A protruding, greasy loop bordered by charged strands poses a chemical problem: a binder has to cover the hydrocarbon while satisfying the backbone amides and charges around it. The site considered here, on a DUF2147 domain-containing protein from Bacteroidota, is of this kind.

Target sequence: MKTRIFLGALLFLGLLWNIASGQTRTGDEIVGTWTMETGESKIRVYKQNGAFFGKMVWSKDMYEADGKTSRKDINNANVNLRDRFLKDLTILEHFRFDKDEWSDGRIYDIKSGKTYSCTIKLKNPDVMLVRGYIGISLLGKTVSFNRVK

Starting binder, a minibinder of 73 residues: SLEELLKEYAKAHSELYGDVGEQEQADPADLSPEQLEEDIENLEKFAEKHPEHADVANELIEILEEYKEKKEQ

Backbone model:
């Protein structure tokens, strides 16, 4: 008689999920899709190798006039990176969760073409605050994102 | 004042690194001890790398160390 490995995997996933949700924060709650409060962009936040990243899945000026061809990263301070497409461009990189914030990360701003040191906090489960810094955390700009359900 | 020192630091940083856009100042009372320590370390590095701006950086460090001490009680 053959026991299906798929059924056993479902039981393991269910047990692990229940245990993890009740005991410790891993920072996985920022995983998902988020829309900037101003409506100017949408990002997908994901976890890879213990760190968190975000790619731009849509922005107000992402496409050429044909509505299909992605524009390029033409404002990048590094001229060698200007040929990158904006669609699926990674703009949040290498965030680490510690206690109640995601820190040590970087954010790329396609308008200025610059990358900034960055920290993320959750105001609540559906509102993410992303703060980019100018040299120190006392000087920065905070952008609010709403979770897409 | 802290506000004036941060404006001076922001001007110096922009001249050195080409920062653009409007910046907002956070309240150091809202920063975690870890964020305060990181800012102090970055100001120390900035002062070492740019001695011509060391006075503003060191004044900021003194203020942030006071906030950090208050939180460690």
């Amino acid at each position: 008689m053959k026991t299906r490995i798929f059924l056993g995997a479902l039981l393991f996933l269910g047990l692990l999920w229940n245990i993890a949700s009740g005991q410790t924060r891993t920072g996985d709650e920022i995983v998902g899709t988020w829309t900037m409060e101003t409506g100017e962009s949408k990002i997908r936040v994901y976890k890879q190798n213990g760190a968190f990243f975000g790619k731009m899945v849509w922005s107000k000026d992402m496409y050429e006039a044909d509505g299909k061809t992605s524009r390029k990263d033409i404002n990048n301070a590094n001229v060698n990176l200007r040929d990158r497409f904006l669609k699926d461009l990674t703009i949040l990189e290498h965030f680490r969760f510690d206690k109640d914030e995601w820190s040590d990360g970087r954010i790329y701003d396609i308008k200025s073409g610059k990358t900034y040191s960055c920290t993320i906090k959750l105001k609540n489960p559906d509102v993410m605050l992303v703060r980019g810094y100018i040299g120190i955390s006392l000087l920065g700009k905070t952008v609010s994102f709403n979770r897409v359900k | 004042s802290l506000e004036e020192l941060l404006k001076e630091y922001a001007k110096a940083h922009s001249e050195l690194y080409g920062d653009v856009g409007e910046q907002e100042q956070a309240d150091p009372a809202d920063l975690s001890p870890e964020q305060l320590e990181e800012d102090i370390e970055n100001l120390e590095k900035f002062a070492e790398k740019h001695p011509e701006h060391a006075d503003v950086a060191n004044e900021l460090i003194e203020i942030l160390e006071e906030y950090k001490e208050k939180k460690e009680q």

The target's loop runs from I134 to G140 and includes I136, L138 and L139. The binder meets it with three helices and the long loop joining the first two. All structures and outcomes here come from comparing computer predictions, not from measurement. Each step makes one or more swaps in the binder, starting from the best design so far.

## Step 1: Position 24

Q: What does E24D do, shortening an acid in the binder's loop?

A: The modelled interface improves greatly, and the swap is kept. Like the glutamate, D24 forms a salt bridge with target R131 and pairs its backbone with target G140. It gives up a hydrogen bond to target T142, but its backbone now bonds to R131. Binder Q23 shifts from target I134 to L139 and G140, binder D30 reaches target K121, and binder H13 loosens from target I134 and G135. The gain may come from the whole loop resettling.

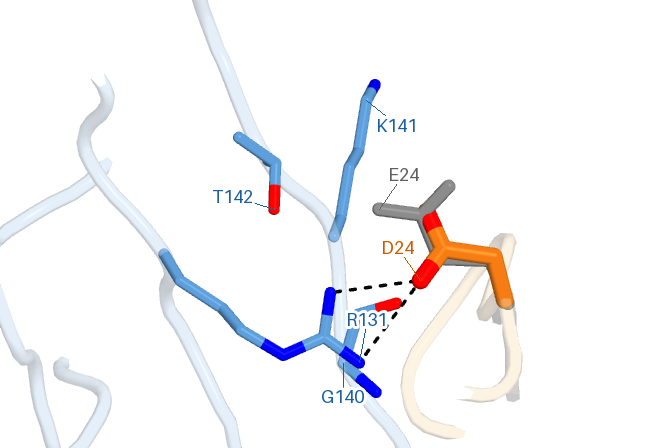
E24D beside target R131, G140, K141 and T142, with the old side chain gray, the new one orange and the target's residues blue. The close-ups each come from a single predicted structure, whose polar contacts are dashed; the text counts only contacts that most of the models share.

## Step 2: The loop and helix 2

Q: What follows from D24Q/P28V/S32N/Q35L?

A: The modelled interface deteriorates sharply, so the swaps are dropped. Binder Q24 keeps its backbone bonds but has no charge to pair with target R131. Binder L35 cannot make the hydrogen bonds that Q35 offers to target T119, Y133 and S137. Binder V28 and N32 preserve contacts with target L138 and E101 respectively, leaving positions 24 and 35 the likelier culprits.

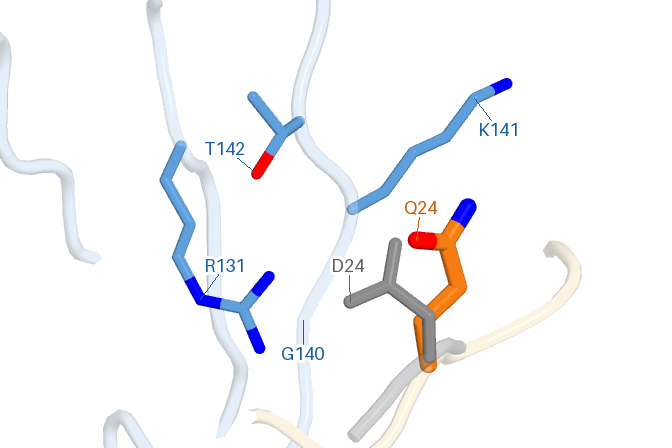
D24Q with target R131, G140, K141 and T142.

## Step 3: Positions 13 and 26

Q: How does H13F/A26R fare, in helix 1 and the loop?

A: It is set aside, because the modelled interface deteriorates badly. Binder F13 lies more closely against target I134 and G135 than the histidine does, and R26 keeps the alanine's backbone bond to target L138. However, R26 brings a positive charge up to target K121 and R131, a plausible source of repulsion. Binder S32 also loses its bond to target E101.

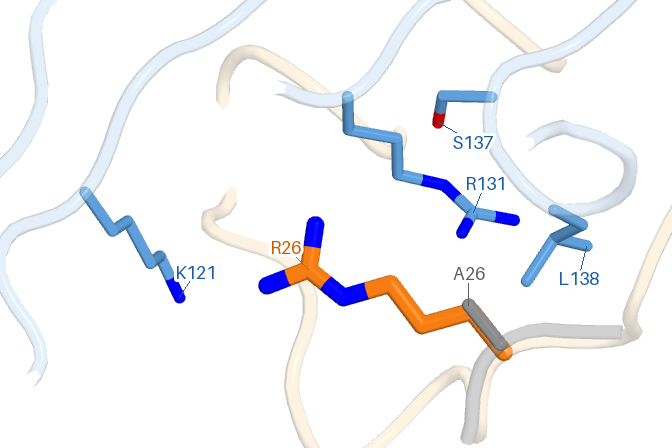
A26R among target K121, R131, S137 and L138.

## Step 4: Rings on helix 2

Q: What happens with E34H/N42Y?

A: The modelled interface improves, and both swaps are carried forward. Binder E34 pairs with target K99 but sits near the like-charged D98, whereas H34 hydrogen-bonds to target D104. Binder Y42 trades the asparagine's bond to the backbone of target G135 for a ring lying over G135 and I136. Less repulsion and better hydrophobic cover could both contribute.

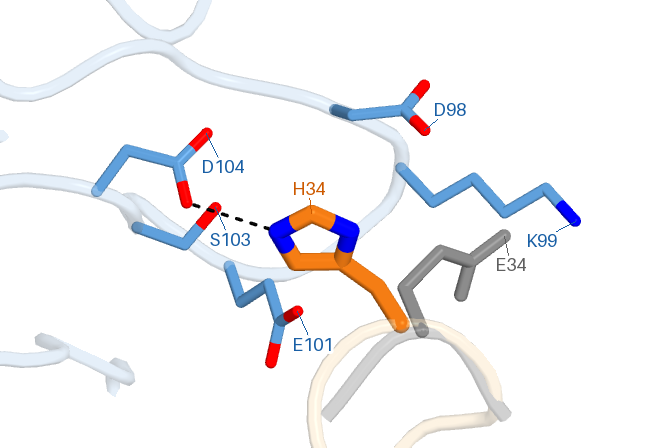
E34H near target D98, K99, E101, S103 and D104.

## Step 5: The loop and position 39

Q: And A26N/P28E/D30E/D39V?

A: Here the modelled interface deteriorates steeply, and nothing is kept. Binder D39 hydrogen-bonds to the side chain of target S137 and the backbone of S137 and L138; valine retains only contact with I136. Binder E28 draws away from target L138, which the proline covers, and H34 loses target D104. Binder N26 and E30 keep their backbone bonds. Stranding the target loop's polar groups is probably costly, though no swap is isolated.

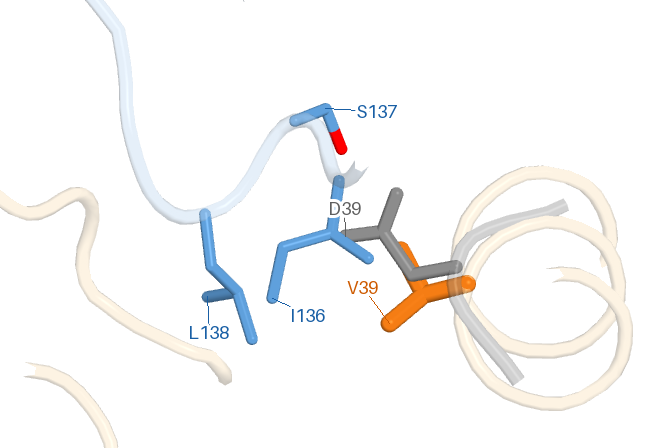
D39V against target I136, S137 and L138.

## Step 6: Position 24 again

Q: What does D24E do, restoring the longer acid?

A: The modelled interface is essentially unchanged, and D24 stays. Binder E24 keeps the salt bridge to target R131 and the backbone bonds to R131 and G140. Either acid therefore serves in this background, and the contacts do not explain why length matters so much in step 1.

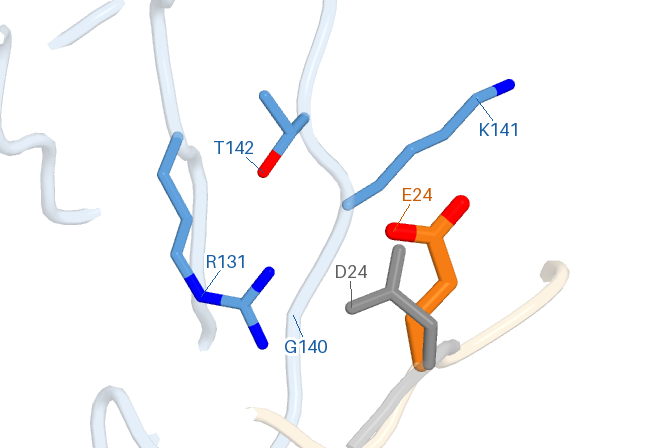
D24E with target R131, G140, K141 and T142.

## Step 7: Positions 23 to 25 and 34

Q: What comes of Q23E/D24E/Q25T/H34E?

A: The modelled interface deteriorates heavily, and the set is discarded. Binder E23 loses the glutamine's bond to the backbone of target L139. Binder E34 finds no stable partner where the histidine bonds to target D104, which should repel an acid. Binder D30 and S32 lose their hydrogen bonds too. Since D24E is harmless alone and position 25 only grazes the target, suspicion falls on the acids at 23 and 34.

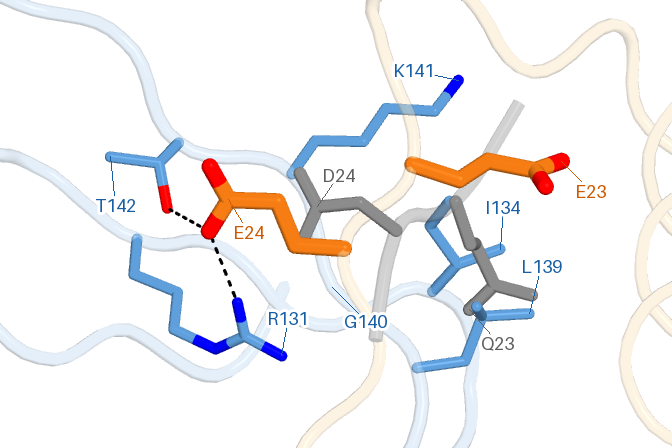
D24E and Q23E near target R131, I134, L139, G140, K141 and T142.

## Step 8: Position 26

Q: How does the loop take A26M?

A: The modelled interface holds level, so A26 remains. Binder M26 keeps the backbone bond and contact with target L138 and also reaches R131. There is evidently room for a long side chain, which suggests that any harm from arginine in step 3 comes from charge more than length.

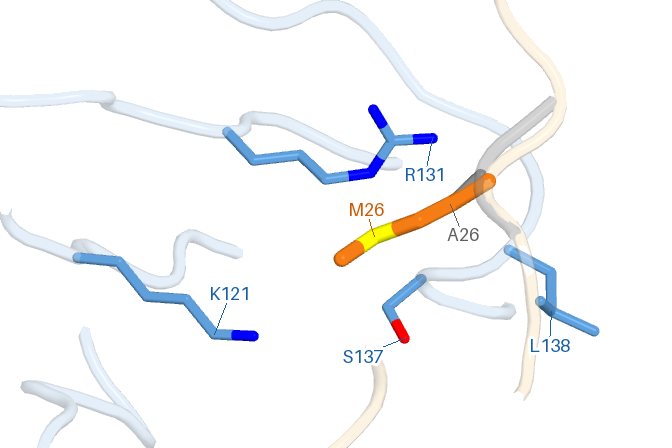
A26M among target K121, R131, S137 and L138.

## Step 9: Positions 34 and 42

Q: What does H34K/Y42T do to helix 2?

A: It leaves the modelled interface about where it is and is not adopted. Binder K34 replaces the hydrogen bond to target D104 with a salt bridge and touches S103. Binder T42 still meets target I136, though not G135. Both positions may be tolerant, or a gain may offset a loss.

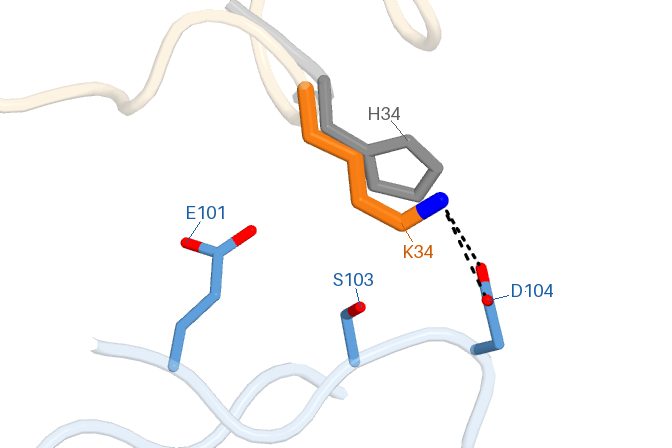
H34K beside target E101, S103 and D104.

## Step 10: Position 30

Q: What is the effect of D30E in the loop?

A: The modelled interface scarcely changes, and D30 stays for now. Both binder residues bond to target K121 through their backbone, so an extra side-chain carbon has little to alter.

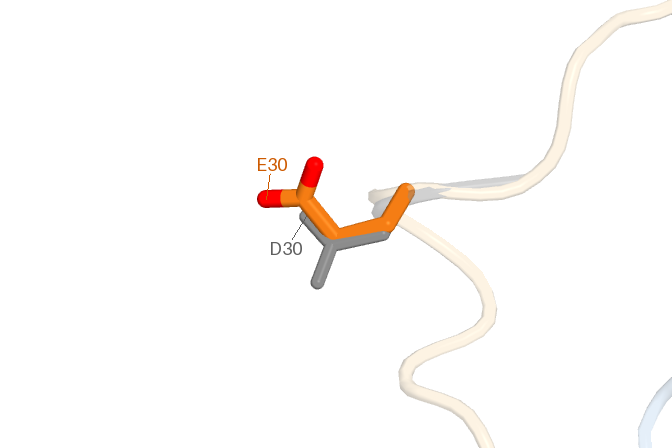
D30E, with no target residue close enough to be drawn.

## Step 11: Helices 1 and 2 and the loop

Q: Where does Y9F/D30E/P33E/E38K lead?

A: The modelled interface improves, and all four swaps enter the best design so far. Binder E38 sits near the like-charged target D104, and K38 turns that repulsion into a salt bridge. Binder F9 covers target I136 and L139 as the tyrosine does, E30 keeps its backbone bond, and position 33 has no lasting contact either way. Binder D19 and V20 newly engage target K114 and I134 respectively. The charge reversal is an appealing explanation, but it is not tested alone.

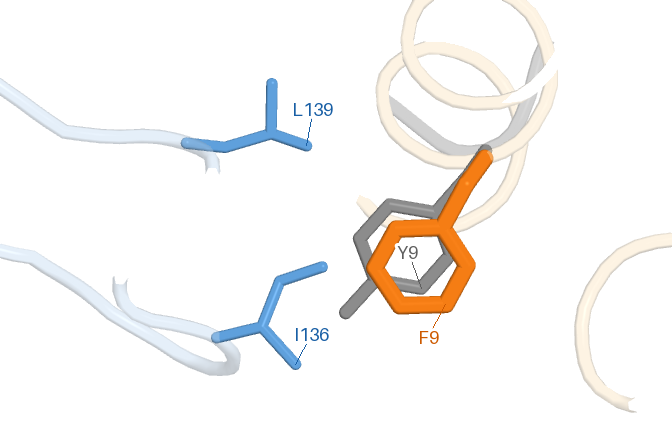
Y9F against target I136 and L139.

## Step 12: Positions 22 and 25

Q: What about E22H/Q25E, both in the loop?

A: No real change appears in the modelled interface, and the pair is left out. Before and after, binder position 22 only brushes target K141, and position 25 only skims R131, L138 and L139. Such glancing contacts probably make charge unimportant here.

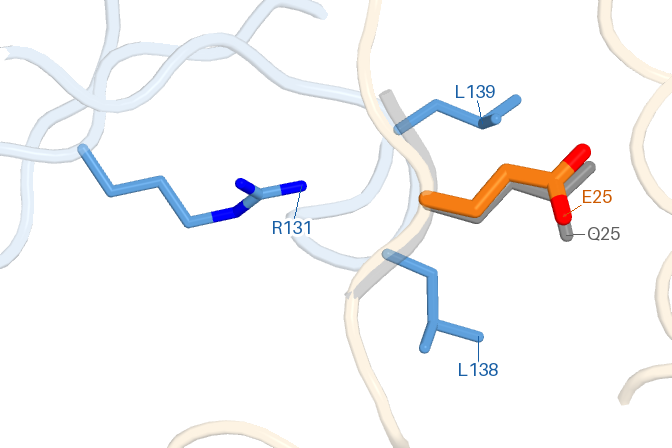
Q25E near target R131, L138 and L139.

## Step 13: Positions 9, 31, 39 and 43

Q: How does the design respond to F9Q/L31K/D39R/L43M?

A: The modelled interface deteriorates drastically, and the swaps are rejected. The binder can no longer be placed reliably, so its new contacts are unknown. In the best design so far, binder F9, L31 and L43 cover target I136, L138 and L139, while D39 accepts hydrogen bonds from that loop. Making the cover more polar and reversing the acid's charge plausibly undermine both kinds of interaction.

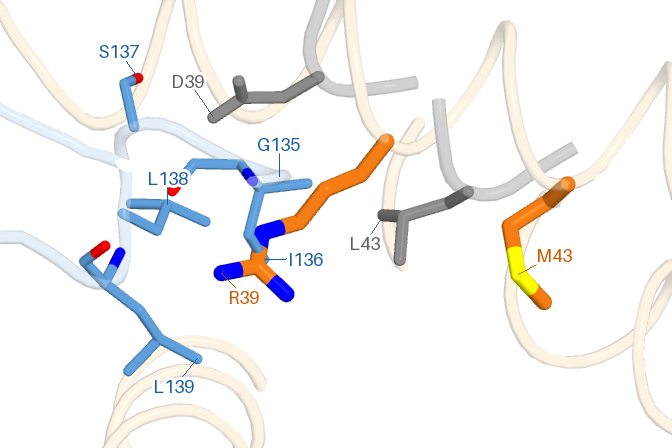
D39R and L43M, laid onto the earlier design's pose, with target G135 through L139.

## Step 14: Positions 10, 28, 39 and 42

Q: What results from A10E/P28A/D39M/Y42V?

A: A severe deterioration of the modelled interface rules the set out, and the binder's position is again uncertain. Methionine cannot reproduce the hydrogen bonds of binder D39. Smaller residues at 28 and 42 would offer less cover to target L138 and I136, and E10 could put a charge near target L139. These are inferences from the earlier structure.

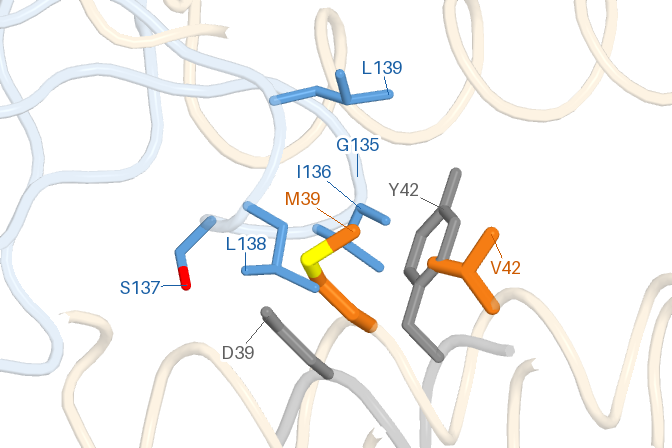
D39M and Y42V, laid onto the earlier design's pose, with target G135 through L139.

## Step 15: Positions 30 and 42

Q: What does E30D/Y42P bring?

A: The modelled interface deteriorates, so E30 and Y42 stay. Binder D30 still bonds to target K121, while P42 touches target I136 but loses G135. Threonine loses the same contact in step 9 with no net cost, and the two acids are equivalent in step 10, so proline's disruption of helix 2 is the likelier cause.

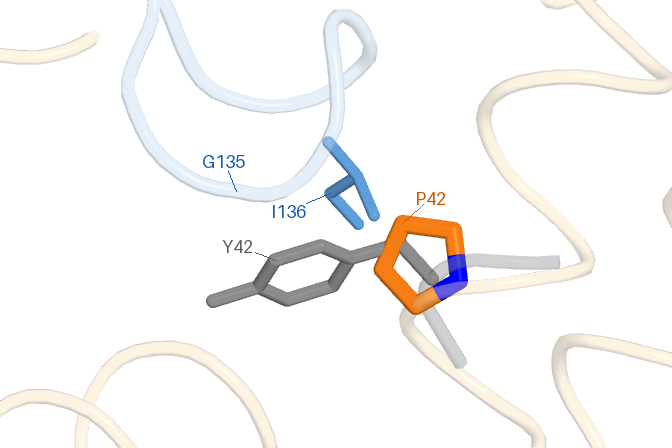
Y42P beside target G135 and I136.

## Step 16: Positions 26, 30, 35 and 39

Q: How does A26V/E30Q/Q35F/D39E turn out?

A: The modelled interface deteriorates by a wide margin, and none is retained. Binder V26 touches target R131 but loses the backbone bond to L138. Binder F35 rests against target E101, S103 and T119 without the glutamine's hydrogen bonds, and binder D19, Q23 and D24 each lose a bond. Since E39 and Q30 preserve their predecessors' contacts, the swaps at 26 and 35 look more responsible.

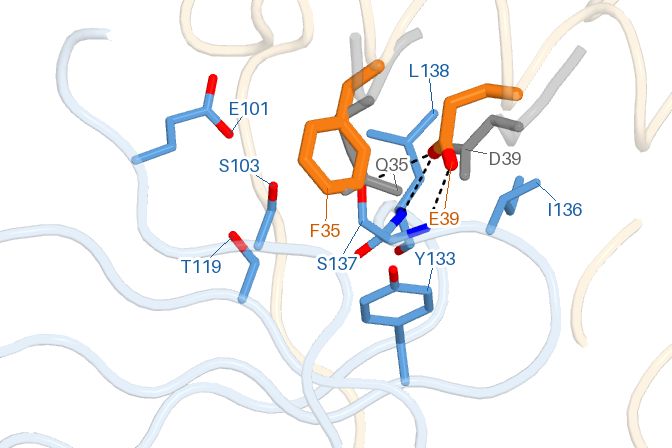
D39E and Q35F with target E101, S103, T119, Y133, I136, S137 and L138.

## Step 17: Charge at position 30

Q: What happens when E30R reverses a charge in the loop?

A: The modelled interface stays much the same, and E30 remains. Binder R30 makes the same backbone bond to target K121, so side-chain charge seems to matter little at this position.

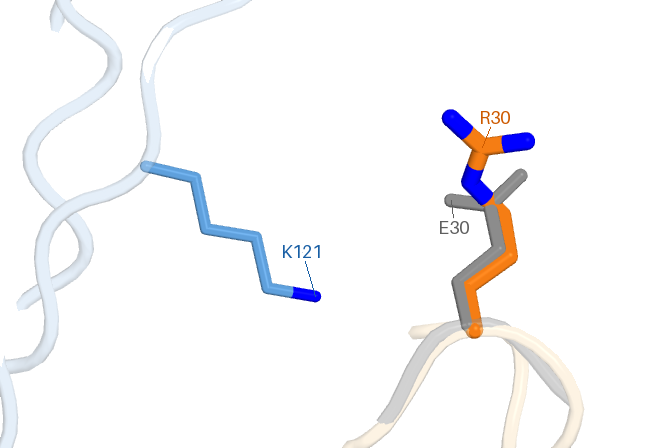
E30R near target K121.

## Step 18: Position 23

Q: What does Q23K do in the loop?

A: The modelled interface shows no appreciable change, and Q23 stays. Binder K23 still leans on target L139 but loses the bond to its backbone and the contact with G140. Binder D19 and V20 release target K114 and I134. These interactions appear dispensable.

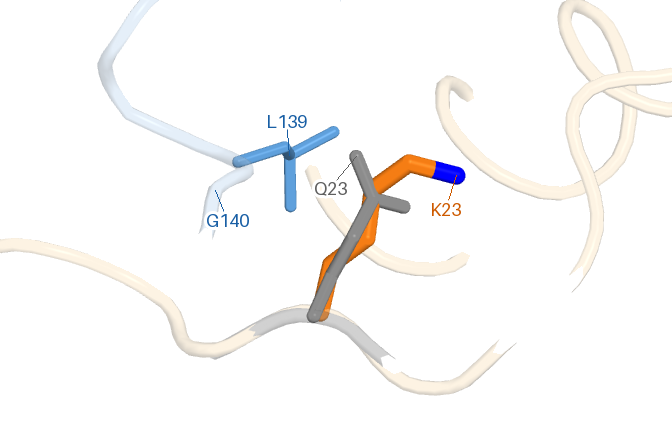
Q23K beside target L139 and G140.

## What this target wants

The best design overall is that of step 11, carrying Y9F/E24D/D30E/P33E/E34H/E38K/N42Y. Its modelled interface is confidently predicted and greatly improved over the start.

Final sequence: SLEELLKEFAKAHSELYGDVGEQDQADPAELSEHQLEKDIEYLEKFAEKHPEHADVANELIEILEEYKEKKEQ

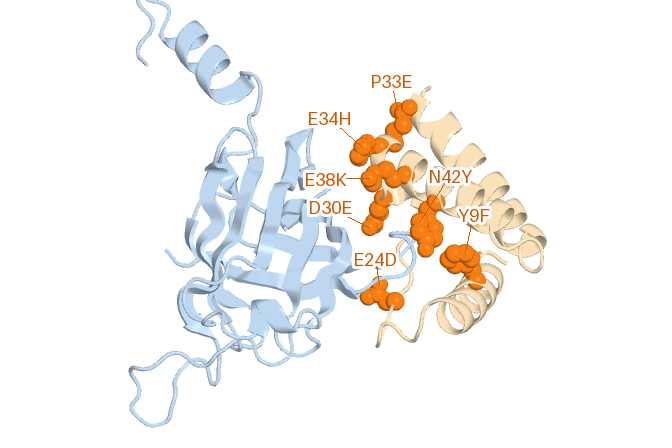
The whole final complex, with the target pale blue, the binder pale orange and the side chains that differ from the start as orange spheres.

The predictions favor a hydrophobic cradle for target I136, L138 and L139, built from binder L6, F9, P28, L31, Y42, L43 and L64. Within it they favor an acid at binder position 39, bonding to target S137 and the backbone of S137 and L138, and a glutamine at 35 for target T119, Y133 and S137. Every variant at those two positions fares much worse, though always alongside other swaps.

Around the cradle, they favor an acid at binder position 24 for target R131, backbone pairing from 24 and 26 to target G140 and L138, and alanine or methionine at 26. Facing target D104, they favor histidine or lysine at binder position 34 and lysine at 38. Binder positions 22, 25 and 30 appear permissive, and 23 accepts lysine.

On this largely combined evidence, the predictions disfavor acids at binder positions 34 and 38, arginine or valine at 26, hydrophobic replacements at 35 and 39, charges in the hydrophobic cover, and proline at 42.